Designing a nanobody against a YokE-like PH domain

The target is a YokE-like PH domain-containing protein from Ureibacillus, possibly just one domain of it: MSLIAQHPYIKTERKVTRFEQFEIEHERIIYLYTDKVVTQYREFPIMDVMDFSYREIANQGGILYLHTLQGVYPYVVKSSPEAFITSYRAYFK

The starting binder is a nanobody (VHH) of 115 residues: EVQLVESGGGLVQTGDSLRLSCAASGSISDIRFMAWFRQAPGKQRELVARVFKNGLALYADFAKVRFTISRDTAKQTVYLQMSSLRPEDTAVYYCAVKTSIGYYWGQGTQVTVSS

Here is the predicted structure of the unmutated complex.
């Protein structure tokens, strides 16, 4: 198996203290391999990965969608994942 | 719009081979892959294999040894060569084409494998 591409995504953790509630953003990586897609909590066999799509939001970020046989998984991104999606489509073309 | 026509299904015996064909027609400018799915009675539809424009093929675990997917790009046809067939392979086999917009499906062809 070989790494084809990777892209950072954001996982938000909500913290509640005695006095306030606020959110902490953690940067994580989605990895595209020739045989799988790997995220922090999930591993998708490439056979199950059908496509990626991207919905841009006004702040130079958006939502990267991973389309699988089991459903669609959203990943919040702070930068365009165009290169990541292009790599997927170039390899699986 | 893409239209899919499957053929090659039928009744065969355990151990036989069978070749399914699926011809695609219509507007086909952005095909991502062509695929075979199957649905056995009482079970959910499952992906058997898919093949990309560049010839790369991916298989479900149950299909890796006994089935081969291939395509004829000039005729926009995808094939599924099935060998060493077992009764468990009995199902309706569906051809599918994935484009940037979504999936197109054939009507299915029945494969029945008797003892």

The site on the target comprises helical residues I46, M47, Y88, R89 and Y91, strand residues V49, M50 and D51, and loop residues L69, F92 and K93. The starting nanobody meets it mainly through CDR2, along with R32 in CDR1, K98 in CDR3 and framework L47. Numbering is sequential along each chain, with no antibody scheme applied.

Every structure and binding outcome here is computed, not measured. Each round mutates the parent, meaning the best design so far, and is judged against it. All mutations are in the binder.

Round 1. What does Y103W, in CDR3, do to binding?

Prediction: It strengthens binding. The tyrosine only grazes target M50, whereas tryptophan rests against it. The larger ring probably covers more of the flexible, nonpolar methionine side chain. Binder R50 loses its hydrogen bond to the backbone of target M47, but the design still comes out ahead and becomes the parent.

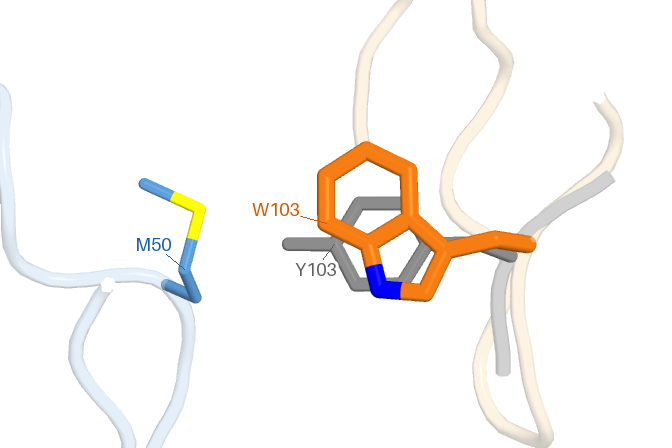
Y103W beside target M50, with the old side chain in gray, the new one in orange and the target in blue. These views use one predicted model apiece and draw its polar contacts as dashes; the text follows the consensus of the predictions, so the two can differ.

Round 2. How does L58Q, in CDR2, compare with the parent?

Prediction: It underperforms in silico and is dropped. Leucine lies against target I46 and M47, while the more polar glutamine keeps only M47. Binder R50 also loses contact with target M50, and binder L56 with target Y91. These nonpolar losses seem to outweigh a new hydrogen bond from binder R32 to the target F92 backbone and a salt bridge from binder K98 to target D51.

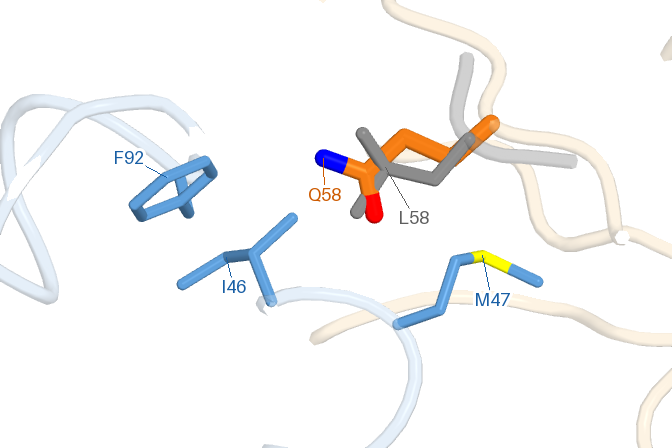
L58Q with target I46, M47 and F92.

Round 3. What follows from A57I, in CDR2?

Prediction: Binding is impaired, so alanine stays. Neither residue makes lasting contact with the target, and the contacts do not explain the result.

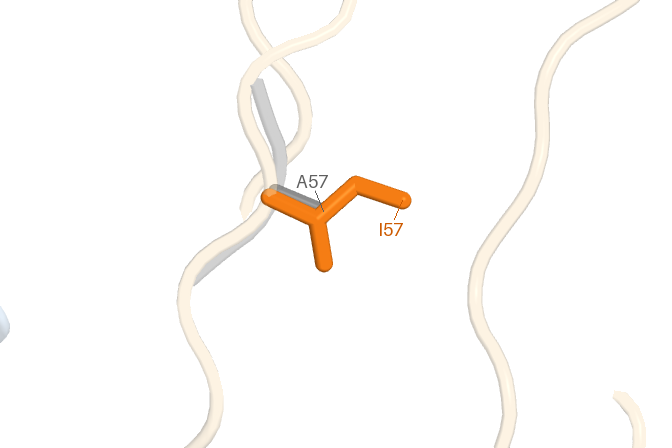
A57I, with no target residue close enough to show.

Round 4. What is the effect of R32K, in CDR1?

Prediction: It is neutral, and the parent stands. Arginine forms a salt bridge with target D51 and leans on target R89, close to its like charge. Lysine holds neither contact, while binder R50 regains its hydrogen bond to the target M47 backbone. Losing an attraction and a repulsion together may roughly balance out.

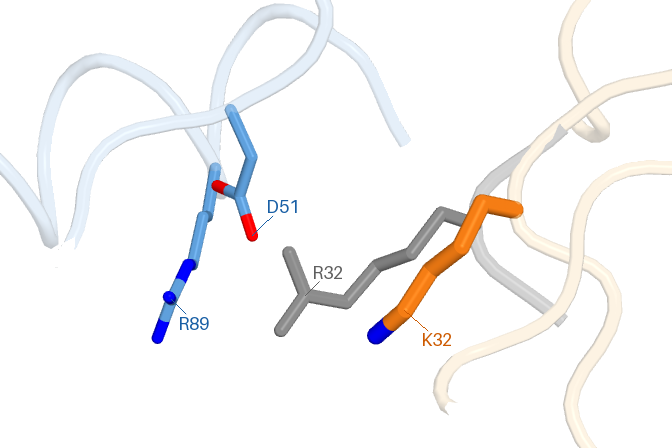
R32K with target D51 and R89.

Round 5. How does the design fare with L58Y, in CDR2?

Prediction: Binding weakens sharply, and leucine is retained. The parent's leucine sits against target I46 and M47, but the tyrosine variant cannot be placed reliably on the target. A long, rigid ring may be too much for this space, though there is no dependable model to confirm it.

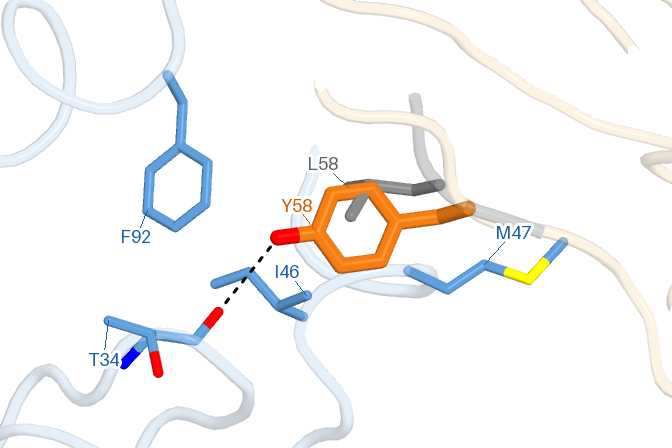
L58Y with target T34, I46, M47 and F92.

Round 6. What happens with F33R, in CDR1?

Prediction: The mutation is strongly deleterious and is discarded. Phenylalanine presses against target M50, and with arginine no trustworthy binding arrangement emerges. Putting a charge where a nonpolar ring covered methionine is a plausible cause.

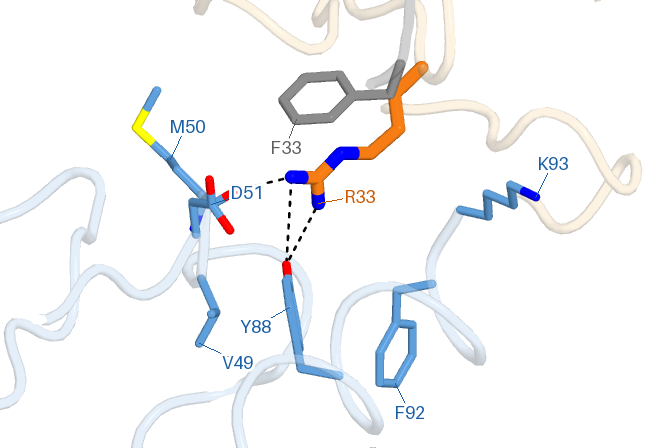
F33R with target V49, M50, D51, Y88, F92 and K93.

Round 7. Does K98R, in CDR3, alter binding?

Prediction: Binding is essentially unchanged, so lysine remains. In this parent, lysine only brushes target D51, and arginine does little more, brushing D51 and H67. Binder R50 recovers its hydrogen bond to the target M47 backbone. Exchanging one positive side chain for another appears to add no firm grip.

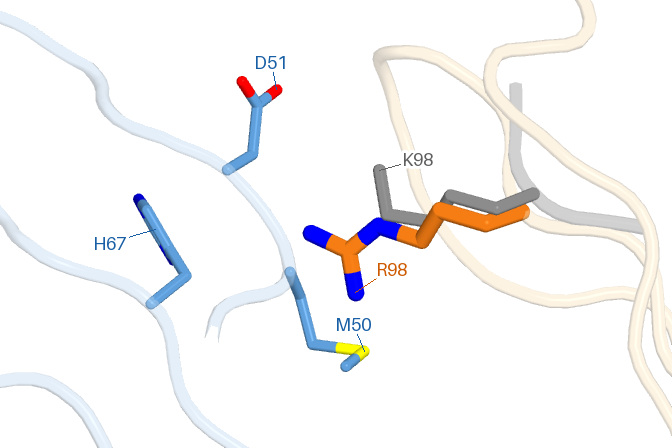
K98R with target M50, D51 and H67.

Round 8. What comes of F33L+N54L, in CDR1 and CDR2?

Prediction: The pair greatly impairs binding and is set aside. Leucine 33 hardly reaches target M50, which phenylalanine covered. Leucine 54 still lies against target K93 but lacks asparagine's hydrogen bonds to that residue's backbone. Binder L56 also loses target Y91, and binder L58 loses target I46. The damage cannot be assigned to either mutation alone.

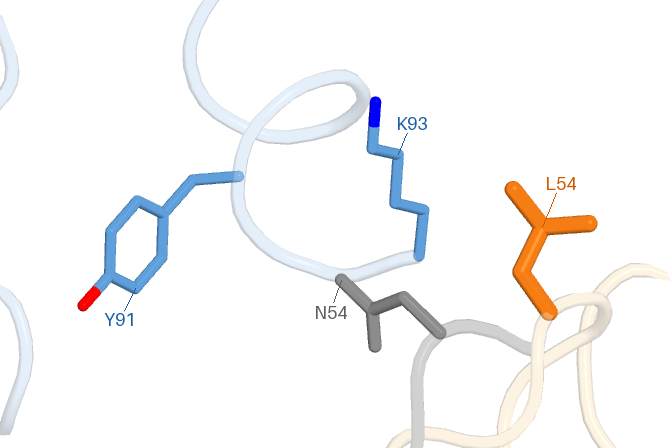
The N54L mutation with target Y91 and K93.

Round 9. How does R32K+R50W, in CDR1 and CDR2, perform?

Prediction: It underperforms by a wide margin in silico, and the parent is kept. The variant has no credible modelled position on the target. In the parent, binder R32 pairs with target D51, while binder R50 hydrogen bonds to the backbone of target I46 and V49 and lies against M47 and M50. Since R32K alone is neutral in this parent, R50W is the likelier cause. A bulky indole probably cannot reproduce arginine's reach to several backbone carbonyls.

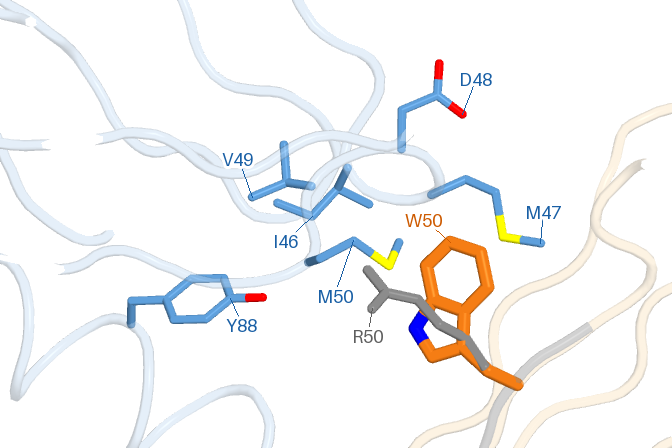
R50W laid onto the parent's pose, with target I46, M47, D48, V49, M50 and Y88.

Round 10. What does N54G, in CDR2, do?

Prediction: It improves binding and is carried into the new parent. Asparagine's hydrogen bonds to target K93 disappear, and glycine makes only glancing contact there. However, binder L56 now forms a backbone-to-backbone hydrogen bond with target K93, and binder K98 forms a salt bridge with target D51. Meanwhile, binder R50, L56 and L58 lose their close contact with target M50, Y91 and I46, respectively.

Glycine's backbone freedom may let the loop settle differently against K93. The result also suggests that the lost asparagine hydrogen bonds do not by themselves explain round 8.

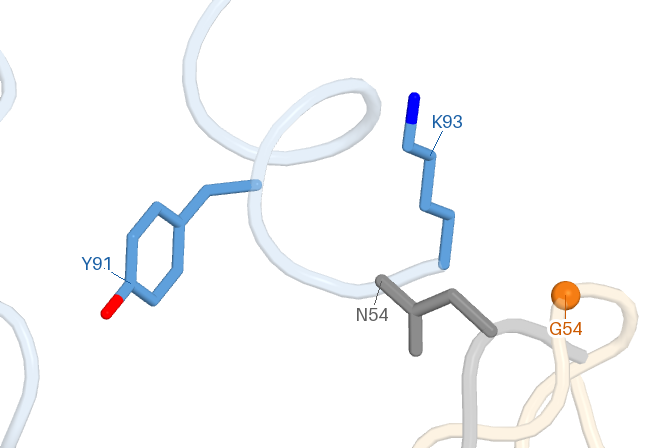
N54G with target Y91 and K93.

Round 11. How does L58Q fare now that the parent carries N54G?

Prediction: It is neutral and is not adopted. Leucine now only skims target I46, M47 and F92. Glutamine settles against target M47, while binder L47 loses contact with target L69. The contrast with round 2 may arise because leucine has less contact to give up in this parent.

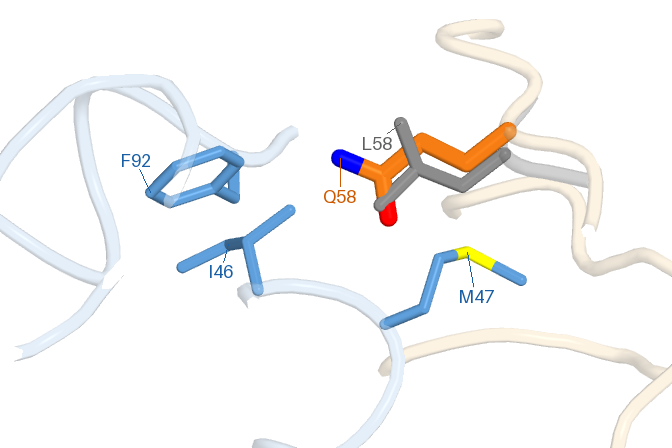
L58Q in the N54G parent, with target I46, M47 and F92.

Round 12. What is the effect of K53S+K98L, in CDR2 and CDR3?

Prediction: The pair is beneficial, and both mutations pass into the new parent. At position 53, lysine and serine alike touch target K93 only lightly. At position 98, the salt bridge to target D51 gives way to leucine lying against target M50. Extra nonpolar cover for the methionine could help, as could removing a positive charge near target K93. Neither mutation is tested alone, so the credit belongs to the pair.

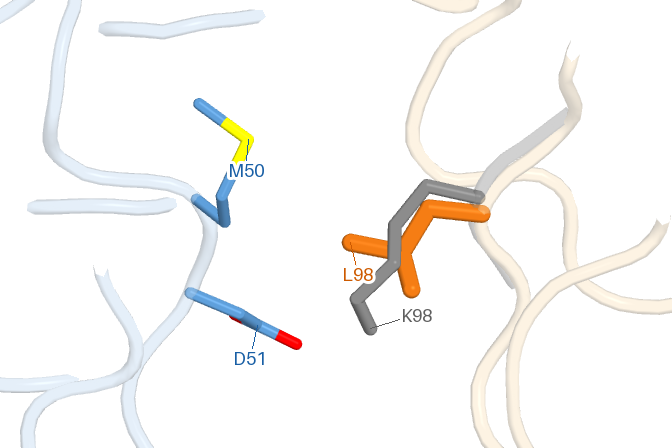
The K98L mutation with target M50 and D51.

Round 13. Does I31V, in CDR1, make a difference?

Prediction: Binding stays about level, and isoleucine is kept. Neither side chain engages the target consistently, so trimming one carbon probably matters little. Binder L58 gains closer contact with target F92, without a clear benefit.

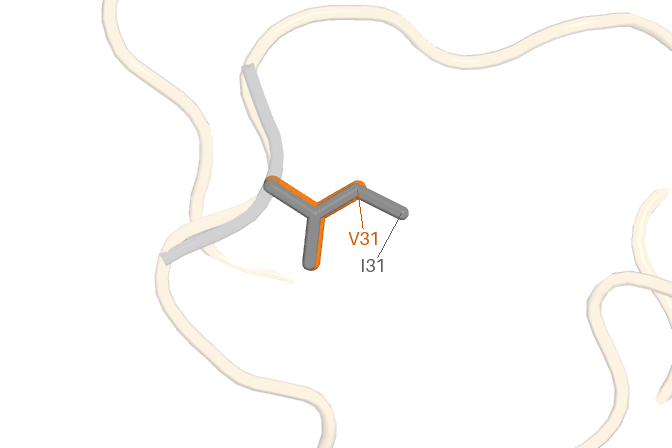
I31V, with no target residue near enough to show.

Round 14. How does F52W+L58F, both in CDR2, compare with the parent?

Prediction: Binding is much weaker, and neither mutation is kept. In the parent, binder F52 rests on target F92 and K93, and binder L58 lightly touches target I46, M47 and F92. With both enlarged, the modelled complex becomes unreliable. Crowding would be consistent with L58Y in round 5, but either mutation, or both, could be responsible.

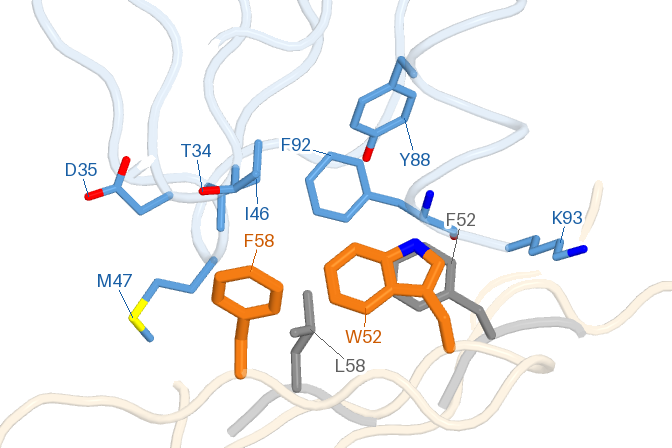
F52W+L58F with target T34, D35, I46, M47, Y88, F92 and K93.

Round 15. What happens with I101G, in CDR3?

Prediction: The mutation is neutral, leaving the parent as it is. Neither isoleucine nor glycine has a persistent contact with the target, which probably explains why the whole side chain can go at little cost.

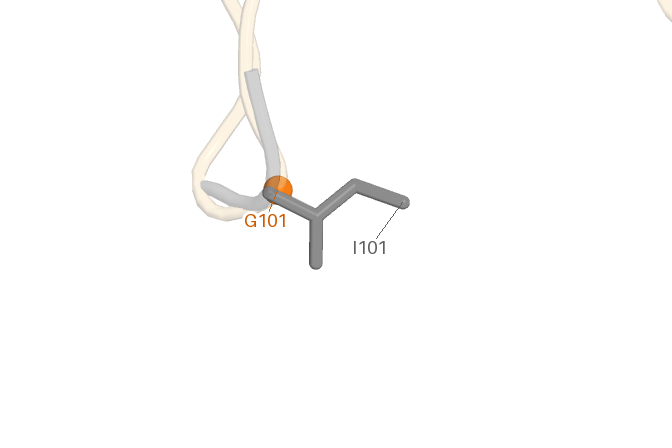
I101G, with no target residue in range to be drawn.

Round 16. What does L58Q do in the parent carrying K53S+K98L?

Prediction: It performs on a par with the parent in silico and is not taken forward. As in round 11, leucine's light contacts with target I46, M47 and F92 give way to firmer contact with M47 alone, and binder L47 loses target L69. The gain and loss may offset each other.

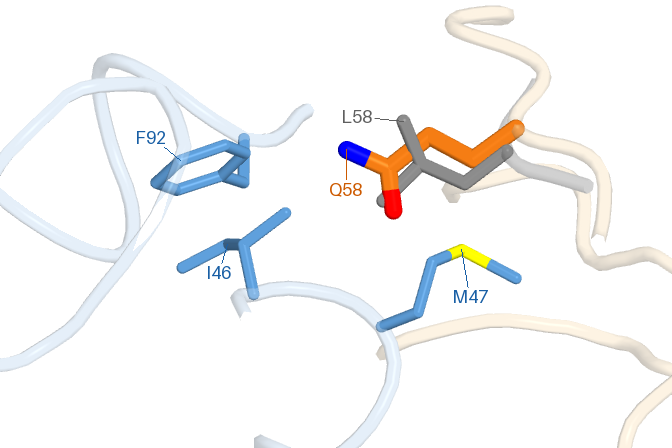
L58Q in the K53S+K98L parent, with target I46, M47 and F92.

Round 17. How does Y59V, in CDR2, affect binding?

Prediction: It has no appreciable effect, and tyrosine stays. Both residues make only marginal contact with target M47, so the aromatic ring seems to contribute little to this interface.

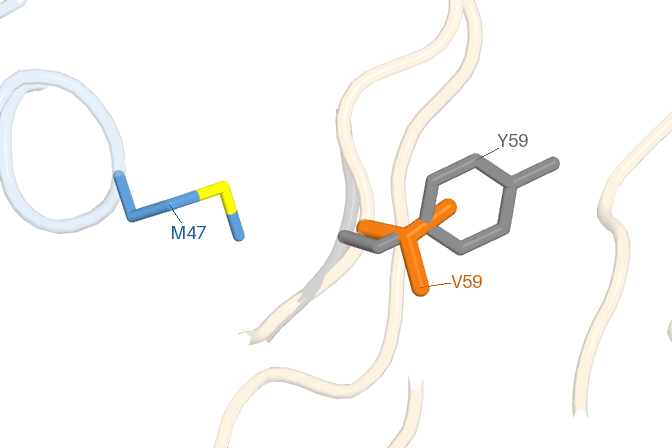
Y59V with target M47.

Round 18. What results from L58Q+I101G, in CDR2 and CDR3?

Prediction: Together they are neutral, as each is separately, and the parent is unchanged. Glutamine again replaces leucine's light contacts with a closer one to target M47, and binder L47 again loses target L69. Position 101 stays clear of the target with either residue.

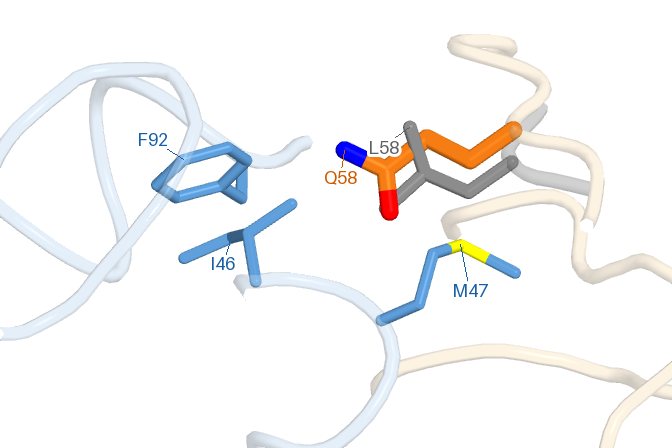
The L58Q mutation of this pair, with target I46, M47 and F92.

The best design overall comes from round 12 and carries K53S+N54G+K98L+Y103W: EVQLVESGGGLVQTGDSLRLSCAASGSISDIRFMAWFRQAPGKQRELVARVFSGGLALYADFAKVRFTISRDTAKQTVYLQMSSLRPEDTAVYYCAVLTSIGWYWGQGTQVTVSS

It is predicted to bind far better than the starting nanobody, and its interface is modelled with confidence.

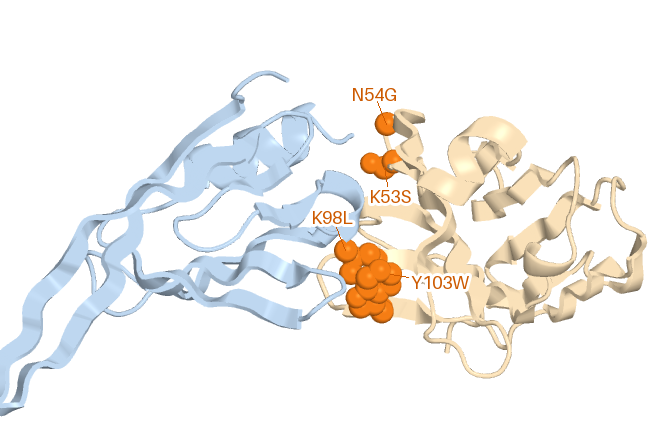
The final complex, with the target in pale blue, the binder in pale orange and the side chains that differ from the start as orange spheres.

What does this target want from a binder? The predictions favor nonpolar cover for target M50, supplied by binder F33, L98 and W103, with tryptophan preferred to tyrosine at 103. Framework F37 and L47 extend the nonpolar surface over target L69, and L47 also meets target M47. Arginine at binder position 50 supplies hydrogen bonds to the backbone of target I46 and V49.

Around target F92 and K93, the predictions favor phenylalanine at binder position 52, glycine at 54 and leucine at 56, whose backbone bonds to K93. Serine at 53 is supported only together with L98. Salt bridges to target D51 appear dispensable: binder R32 retains one, but lysine there does about as well without it. Positions 31, 59 and 101 tolerate the smaller residues tried, and 58 accepts glutamine once G54 is present.

The predictions argue against arginine at binder position 33, isoleucine at 57 and tyrosine at 58. They also disfavor F33L+N54L, F52W+L58F and, most likely through its tryptophan, R32K+R50W. Added bulk is favored at 103, beside target M50, but every variant that introduces a larger aromatic ring into CDR2 is predicted to bind much more weakly.